The target was glucosamine 6-phosphate N-acetyltransferase from Neoptera.

Target sequence: MQKAGGYYITVIEDTRSRRIIGAATLVTEFKFIHDCGLRGRLEDVVVNNTYRGKQLGKLIVLTVSLLAKKLGCYKMSLDCRDPLIPFYKSIGYKLEPGNANSMIVRYDVTPKIDDPS

Starting minibinder sequence: GKIIKLSDLKEDLKKFLEKQGMSWEEFDADFRMFVYDGKGSLEDQENIRQAKKAILEAKKNGDVESLEDLFDEEGFDDFFDDDFDDFFDDFDN

Modelled complex:
């Protein structure tokens, strides 16, 4: 029986205020072409800017990475802008030279002329 | 609904917290962390919808923002501590 992929949201709350001060998403997916291994992808990391967001960011990214390991993922990947590369390296992520290209196609949706009702 | 309990990750998180000078007890006093599992039952899917709604509201209210936006702000650089940890290197054999 093949295991379906998953979708997990990790949330951090401040105990006193009960406000959300961090969240991150883990998406897991089976890769059927190679050994049917489970892959994790980190998405949508948000943190509160009134706390030390770097340390809170490290905590939540580490937590999600450990969750992926516990779930049996053979790797964990993410996309980020260049200023975040040292941040993710400090947690143990590595750039894959020659294999880390982000390719896009963008679909333009031209707005219709307004309805002046 | 089923929420994956962080107790299964506690040993590894405790090691990280101790390297930052914080005990698990100090963390548990100030913060609560939980995981919403979006697969399976209708209850699990409802929990995910509630979590997404709460996160989006927190973002709309300015309680959270993306890591990229935080690193792009000049004011945030005052909070950026260049003391980077090699946490995964300590767990690599």
């Amino acid at each position: 029986m093949q295991k379906a992929g998953g979708y997990y949201i990790t949330v951090i709350e401040d105990t006193r205020s009960r406000r959300i001060i961090g969240a991150a998403t883990l998406v897991t997916e089976f890769k059927f072409i190679h050994d049917c291994g489970l892959r994790g992808r980190l998405e949508d990391v948000v943190v509160n800017n009134t706390y030390r967001g770097k340390q809170l960011g490290k905590l939540i990214v580490l937590t999600v990475s450990l969750l992926a390991k516990k779930l049996g993922c053979y790797k964990m990947s993410l996309d980020c802008r260049d200023p975040l590369i040292p941040f993710y390296k400090s947690i143990g992520y590595k750039l894959e030279p020659g294999n880390a290209n982000s390719m896009i196609v963008r679909y333009d949706v031209t707005p219709k002329i307004d309805d002046p009702s | 609904g089923k929420i994956i309990k962080l107790s299964d990750l506690k040993e590894d998180l405790k090691k990280f917290l101790e390297k930052q000078g914080m005990s698990w007890e100090e963390f548990d006093a100030d913060f609560r962390m939980f995981v919403y599992d979006g697969k399976g039952s209708l209850e699990d899917q409802e929990n995910i919808r509630q979590a997404k709604k709460a996160i989006l509201e927190a973002k709309k209210n300015g309680d959270v923002e993306s890591l990229e936006d935080l690193f792009d702000e000049e004011g945030f650089d005052d909070f950026f501590d260049d003391d980077f940890d090699d946490f995964f290197d300590d767990f690599d054999n």

All structures were predicted, and any gain, loss or preservation of binding was assessed by computation rather than measured.

The starting binder served as the template, the best design so far. The first variant changed M to K at position 33, D to E at position 37, K to A at position 52 and E to V at position 65. The modelled interaction got weaker, and the template was kept. M33, on the binder's strand, had rested against target T10, I12, L59 and T63, whereas K33 only grazed target V11 and I12. A charged side chain probably suited this largely nonpolar patch poorly. Binder A52 also lost target Y7, and V65 lost a hydrogen bond to target N49, although E37 gained one to target Y8.

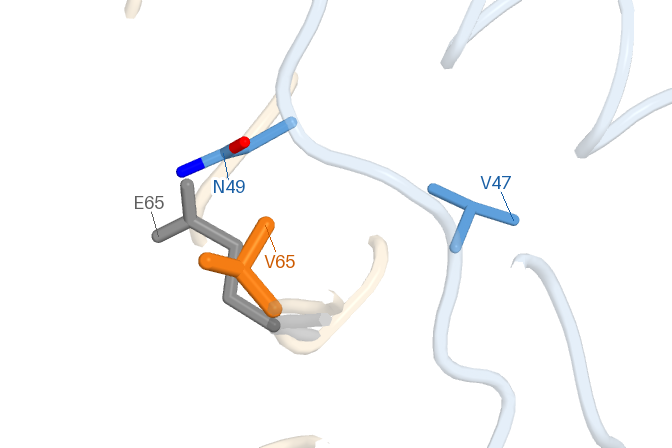
E to V at position 65 beside target V47 and N49, with the old side chain gray, the new one orange and target residues blue. Dashes in these pictures mark polar contacts in a single prediction; the text follows the consensus of the predictions, so the two can differ.

Next came Y to F at position 36, K to I at position 52, I to E at position 55 and E to D at position 65. These mutations were expected to reduce affinity sharply and were discarded. The binder shifted, and D65 lacked the backbone hydrogen bond that E65 had made with target V47. Binder position 55 moved from target A23 to I20, placing a carboxylate against a hydrophobic side chain, a plausible cost. F36 preserved its backbone pairing with target I9.

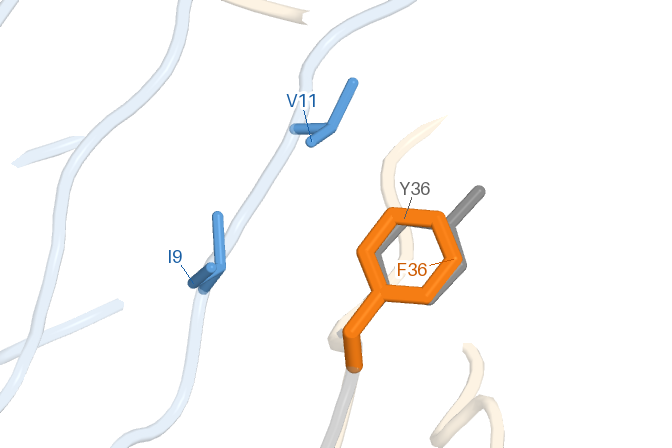
Y to F at position 36, with target I9 and V11.

With V to F at position 64, E to V at position 65 and D to A at position 82, predicted binding was essentially unchanged, so the template stayed. Binder F64 kept the valine's contacts with target I20, I21, V46, V47 and N48 and added G22. V65 retained the backbone bond to target V47 but not the hydrogen bond to N49, suggesting that the latter was dispensable.

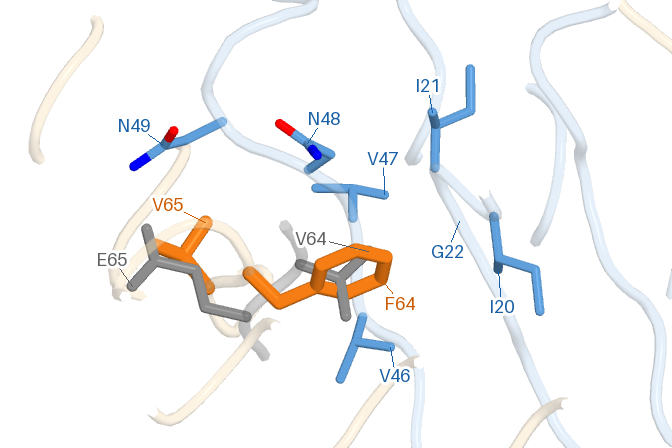
V to F at position 64 and E to V at position 65, with target I20 to G22 and V46 to N49.

A variant carrying G to I at position 38 and D to Y at positions 83 and 86 was far inferior by the score and was dropped. Binder I38 kept the backbone bond to target Y7 and also leaned on that residue. Neither new tyrosine found a stable partner, and the faint contacts of binder D83 with target K54 and K58 disappeared, as did a backbone hydrogen bond from binder F31 to target T15. These modest changes did not explain so large a decline.

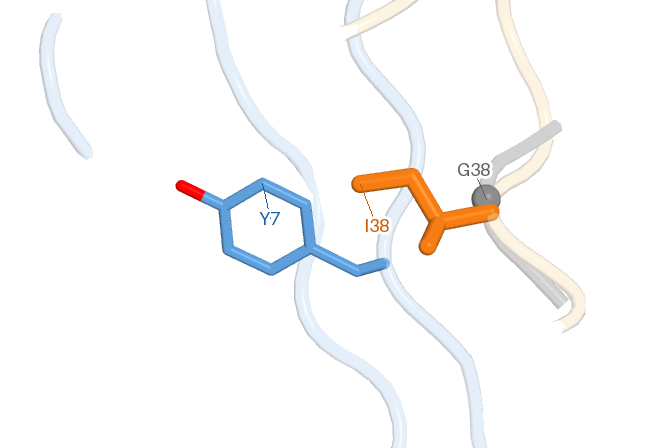
G to I at position 38, with target Y7.

Mutating E to R at position 65, F to L at positions 76 and 84, and D to E at position 86 left the modelled interaction about as strong, and the template was retained. Despite the charge reversal, binder R65 still bonded to the backbone of target V47, so the main chain seemed to matter more here than the charge. L76 picked up target P83, while L84 gave up target K54 and only brushed K58.

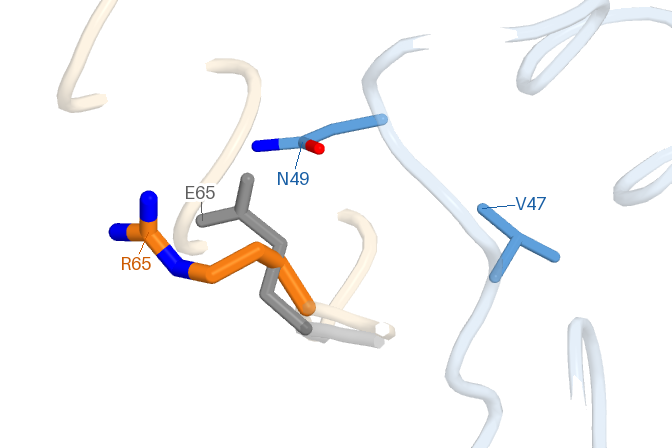
E to R at position 65, with target V47 and N49.

The combination of F to M at positions 31 and 34 with D to T at position 86 was expected to preserve affinity and was not adopted. Flexible and nonpolar, binder M31 held target I12 and I21 and extended to Y51, L56 and L59, although the backbone bond to T15 was lost. M34 reproduced the phenylalanine's contacts with target V11 and E13. Neither strand position appeared to require an aromatic ring.

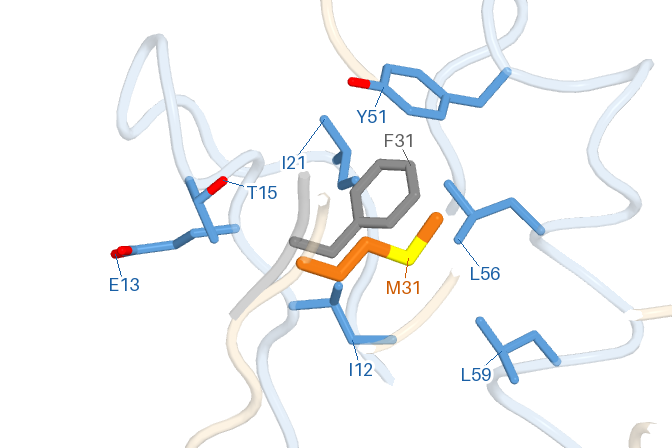
F to M at position 31, with target I12, E13, T15, I21, Y51, L56 and L59.

Another variant had D to N at position 69, F to H at position 71, F to P at position 79 and F to L at position 87. It was comparable by the score, leaving the template in place. Binder H71 no longer lay against target L84 and F87, binder L87 loosened on target L62, and the salt bridge from binder D72 to target R81 vanished. These contacts may have contributed little, or been offset by new ones with target L62 and V46.

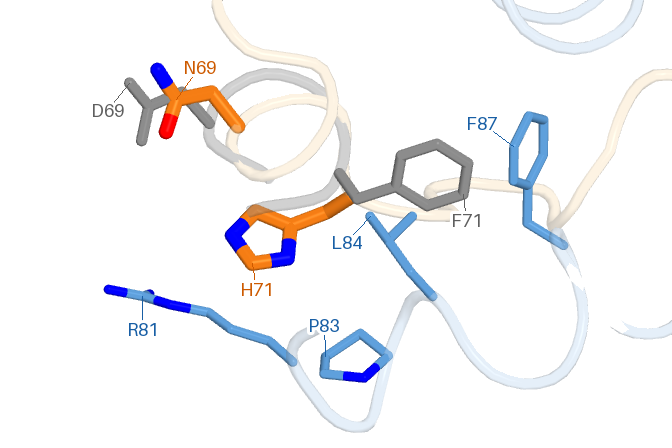
F to H at position 71 and D to N at position 69, with target R81, P83, L84 and F87.

When Y to A at position 36, E to P at position 65 and D to S at position 81 were introduced, the modelled interaction weakened, and the variant was set aside. The binder settled differently on the target. Binder A36 still paired with the backbone of target I9 but no longer covered V11. Proline has no amide hydrogen to donate and restricts the main chain, which may explain why binder P65 lost the bond to target V47.

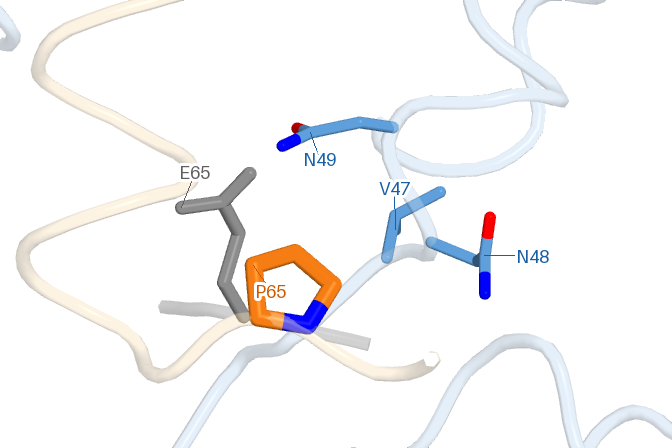
E to P at position 65, with target V47, N48 and N49.

Changing V to Y at position 64, E to S at position 68 and D to G at position 86 made little difference to predicted affinity, and the template was kept. The binding geometry nevertheless moved. Binder Y64 left the patch around target I20 and V46 that valine had occupied, and S68 lacked the glutamate's contacts with target R81 and L84. The contacts did not reveal why these losses were tolerated.

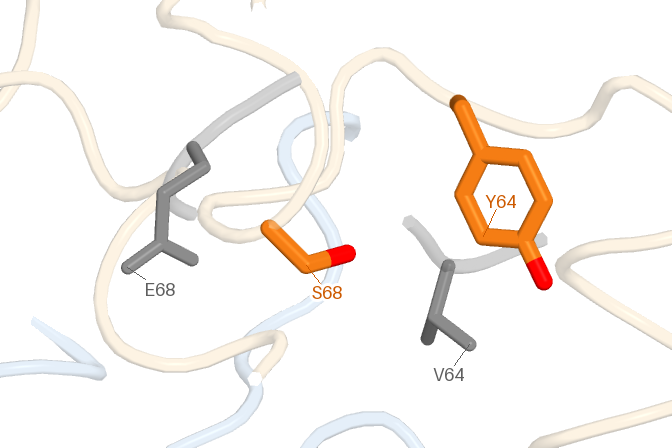
V to Y at position 64 and E to S at position 68, with the old binder laid onto the new pose and no target residue near enough to draw.

The mutations L to K at position 9, F to L at position 27, F to E at position 31 and V to F at position 64 were expected to reduce affinity severely and were rejected. No reliable bound arrangement emerged. In the template, binder L9 had met target L66, L67 and K70, F27 had met target L59, and F31 had covered target I12 and I21. Since F64 had been tolerated earlier, the charges introduced at hydrophobic positions 9 and 31 were the likelier culprits.

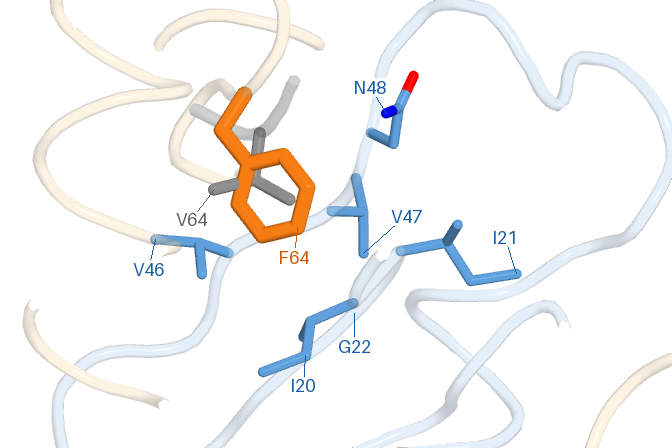
V to F at position 64, with target I20 to G22 and V46 to N48.

The following variant combined M to I at position 33, V to I at position 35, I to Y at position 48 and V to I at position 64. The modelled interaction got stronger, and this became the template. Binder Y48 spanned target Y7, Y8 and I9, where isoleucine had missed Y8, and I64 kept all of the valine's partners. On the binder's strand, I33 retained only target T63 and I35 only target L67. The broader tyrosine and the strand-favoring isoleucine at position 33 may have helped, but no mutation was isolated.

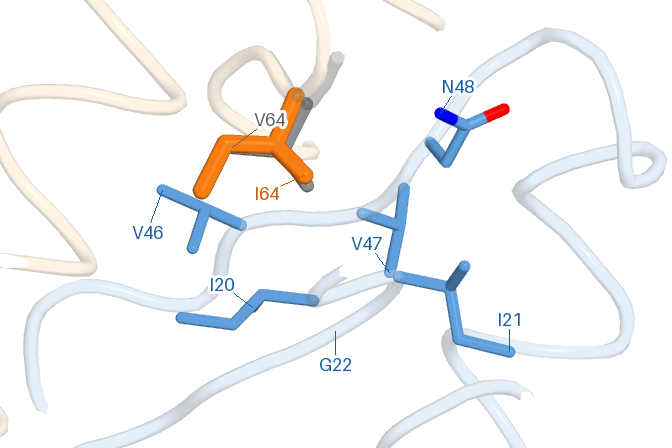
V to I at position 64, with target I20 to G22 and V46 to N48.

On that template, F to T at position 34, L to Y at position 70 and D to L at position 92 were expected to enhance affinity, and all were carried forward. Binder Y70 lay against target V47 and N49, whereas leucine had touched G53. L92 reached target S65, where aspartate had had no consistent partner. T34 gave up target E13 but kept the backbone bond to V11. Added packing by the binder's loop and last helix, together with threonine's preference for strands, could account for the joint gain.

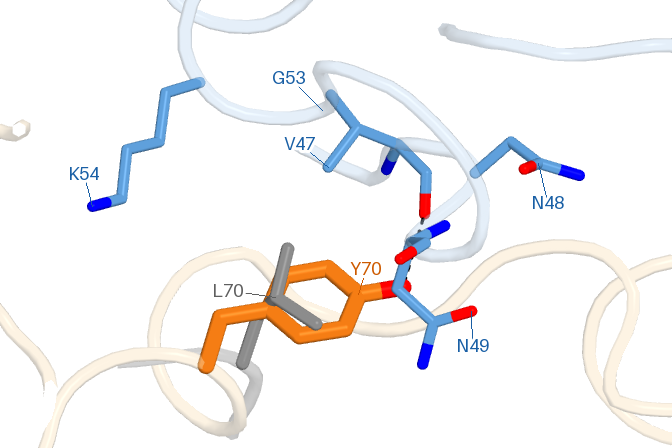
L to Y at position 70, with target V47, N48, N49, G53 and K54.

Introducing F to Y at position 16, Y to F at position 36 and D to S at position 85 gave an equivalent design by the score, so the new template stood. Binder Y16 still contacted target L59 and L62, and F36 lay over target I9 and V11 with its backbone bond intact. Either ring apparently served at both positions. S85 only skimmed target K89 to G92, whereas aspartate had rested on S90.

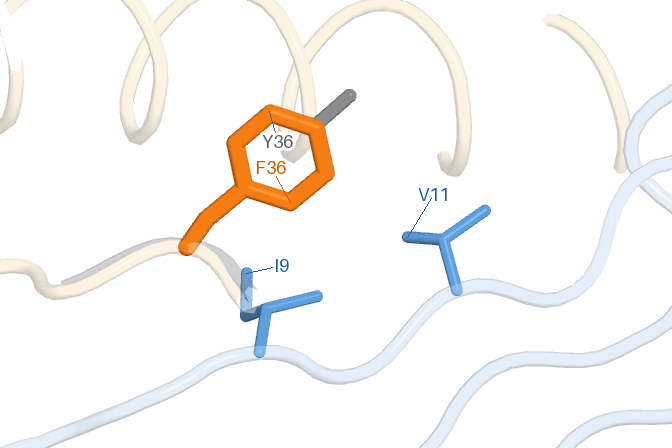
Y to F at position 36, with target I9 and V11.

Predicted binding held steady after R to A at position 32, K to S at position 52 and F to L at positions 76 and 80, and none was retained. Binder A32 kept the backbone pairing with target E13, which needs no long side chain. S52 withdrew somewhat from target I9, L80 remained on target P86, and position 76 stayed marginal. Tolerance of serine at position 52 suggested that shortening this residue had not been the first variant's main problem.

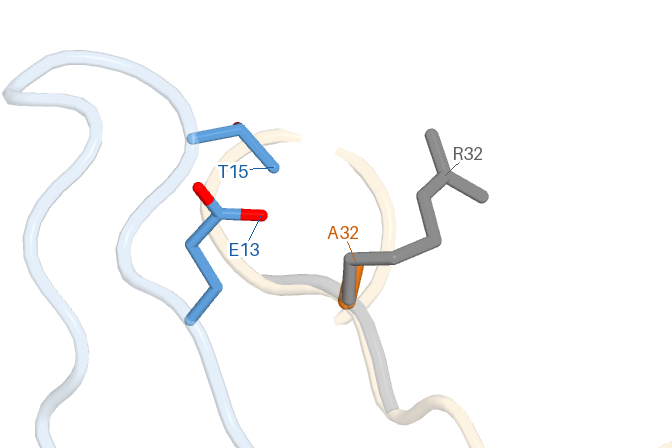
R to A at position 32, with target E13 and T15.

A variant with I to V at position 4, K to N at position 39 and D to E at position 78 was expected to bind much like the template and did not replace it. Binder V4, smaller but still hydrophobic, maintained contact with target L67, K70 and L71. N39 hydrogen-bonded to the backbone of target Y7 instead of G5, exchanging one polar contact for another. Position 78 had no lasting partner in either form.

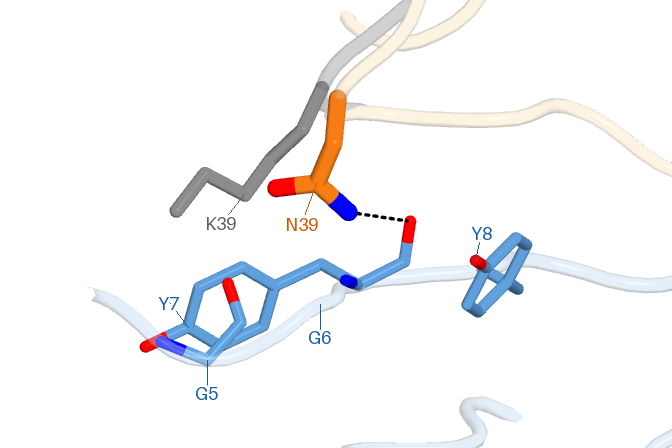
K to N at position 39, with target G5, G6, Y7 and Y8.

With L to A at position 13, I to Y at position 64 and N to L at position 93, the modelled interaction became much weaker, and the template was kept. Binder L13 had fitted against L62, T63 and L66 of a target helix, and alanine reached none of them. Y64 lost target I21 and V47 but hydrogen-bonded to the backbone of I20, while position 93 still only grazed target K69. Because tyrosine at position 64 had been tolerated before, albeit with a shifted binder, removal of the leucine was the more probable cause.

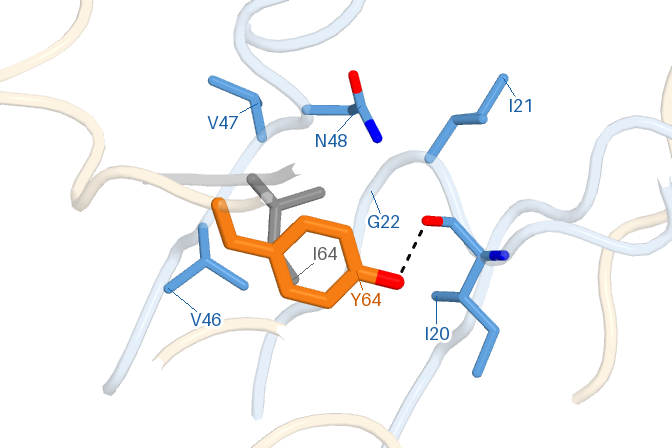
I to Y at position 64, with target I20 to G22 and V46 to N48.

The mutations F to Y at positions 79 and 84 and F to L at position 91 were neutral by the score and were not taken up. Binder Y79 lost target K54 and only brushed K58, and Y84 shed contacts that were already faint. L91 kept the backbone hydrogen bond to target K69 and added nonpolar contact with L62. These phenylalanines thus seemed replaceable.

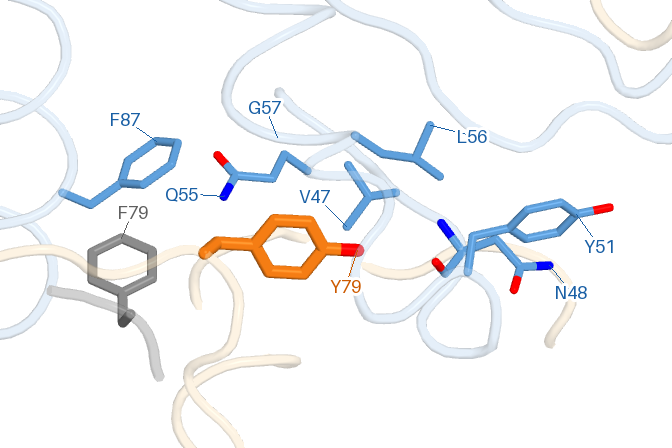
F to Y at position 79, with the old binder laid onto the new pose, showing target V47, N48, Y51, Q55, L56, G57 and F87.

Changing G to R at position 38, E to D at position 68 and D to N at position 85 left expected affinity about level, and the template remained. Binder R38 kept the backbone bond to target Y7 and packed against it, so glycine was evidently not required. The shorter D68 stayed on target R81 and L84 but lost C80 and the hydrogen bond to the R81 backbone. N85 still met target S90.

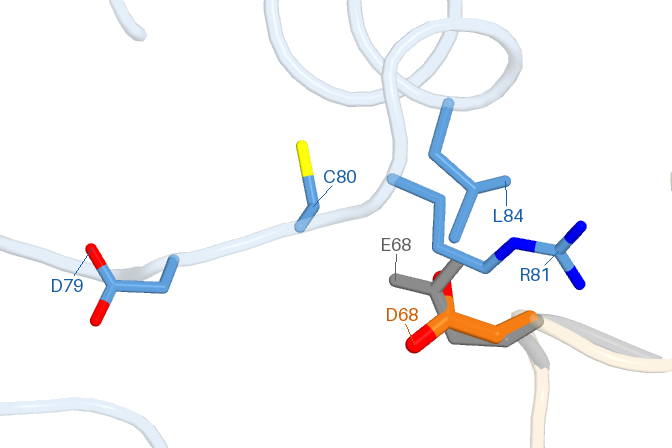
E to D at position 68, with target D79, C80, R81 and L84.

The best design, predicted with a confident interface and stronger binding than the start, carried I33, T34, I35, Y48, I64, Y70 and L92.

Final sequence: GKIIKLSDLKEDLKKFLEKQGMSWEEFDADFRITIYDGKGSLEDQENYRQAKKAILEAKKNGDIESLEDYFDEEGFDDFFDDDFDDFFDDFLN

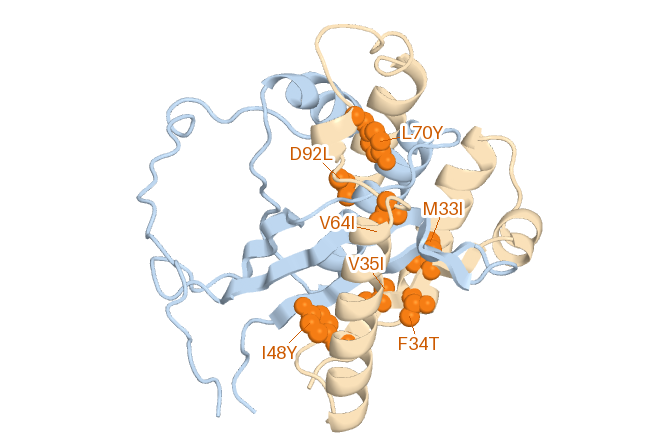
The final complex, with the target pale blue, the binder pale orange and side chains differing from the start as orange spheres.

The predictions favored a binder that paired its backbone with target Y7, I9, V11, E13 and T15 through positions 38, 36, 34, 32 and 30, and with target V47 and V45 through positions 65 and 67. Side chains were fairly free at positions 32, 34 and 65, but proline and aspartate at 65 accompanied lost pairing and weaker predicted binding.

Around this framework, the models favored hydrophobic residues at binder positions 4, 9, 13 and 16, facing the target helix from L59 to L71, and nonpolar residues at 31, 33, 35 and 55. They also favored an aromatic ring at 36 over target V11, and the best design placed tyrosines at 48 and 70 over target Y7 to I9 and over V47 and N49. Isoleucine at 64 suited target I20, I21, V46 and V47, with no evident benefit from larger rings.

Changes to avoid, each inferred from combined mutations, were charges at binder positions 9, 31, 33 and 55 and alanine at 13 or 36. Positions 76 to 87 accepted many mutations without predicted benefit, although the combination of isoleucine at 38 with tyrosines at 83 and 86 was strongly disfavored.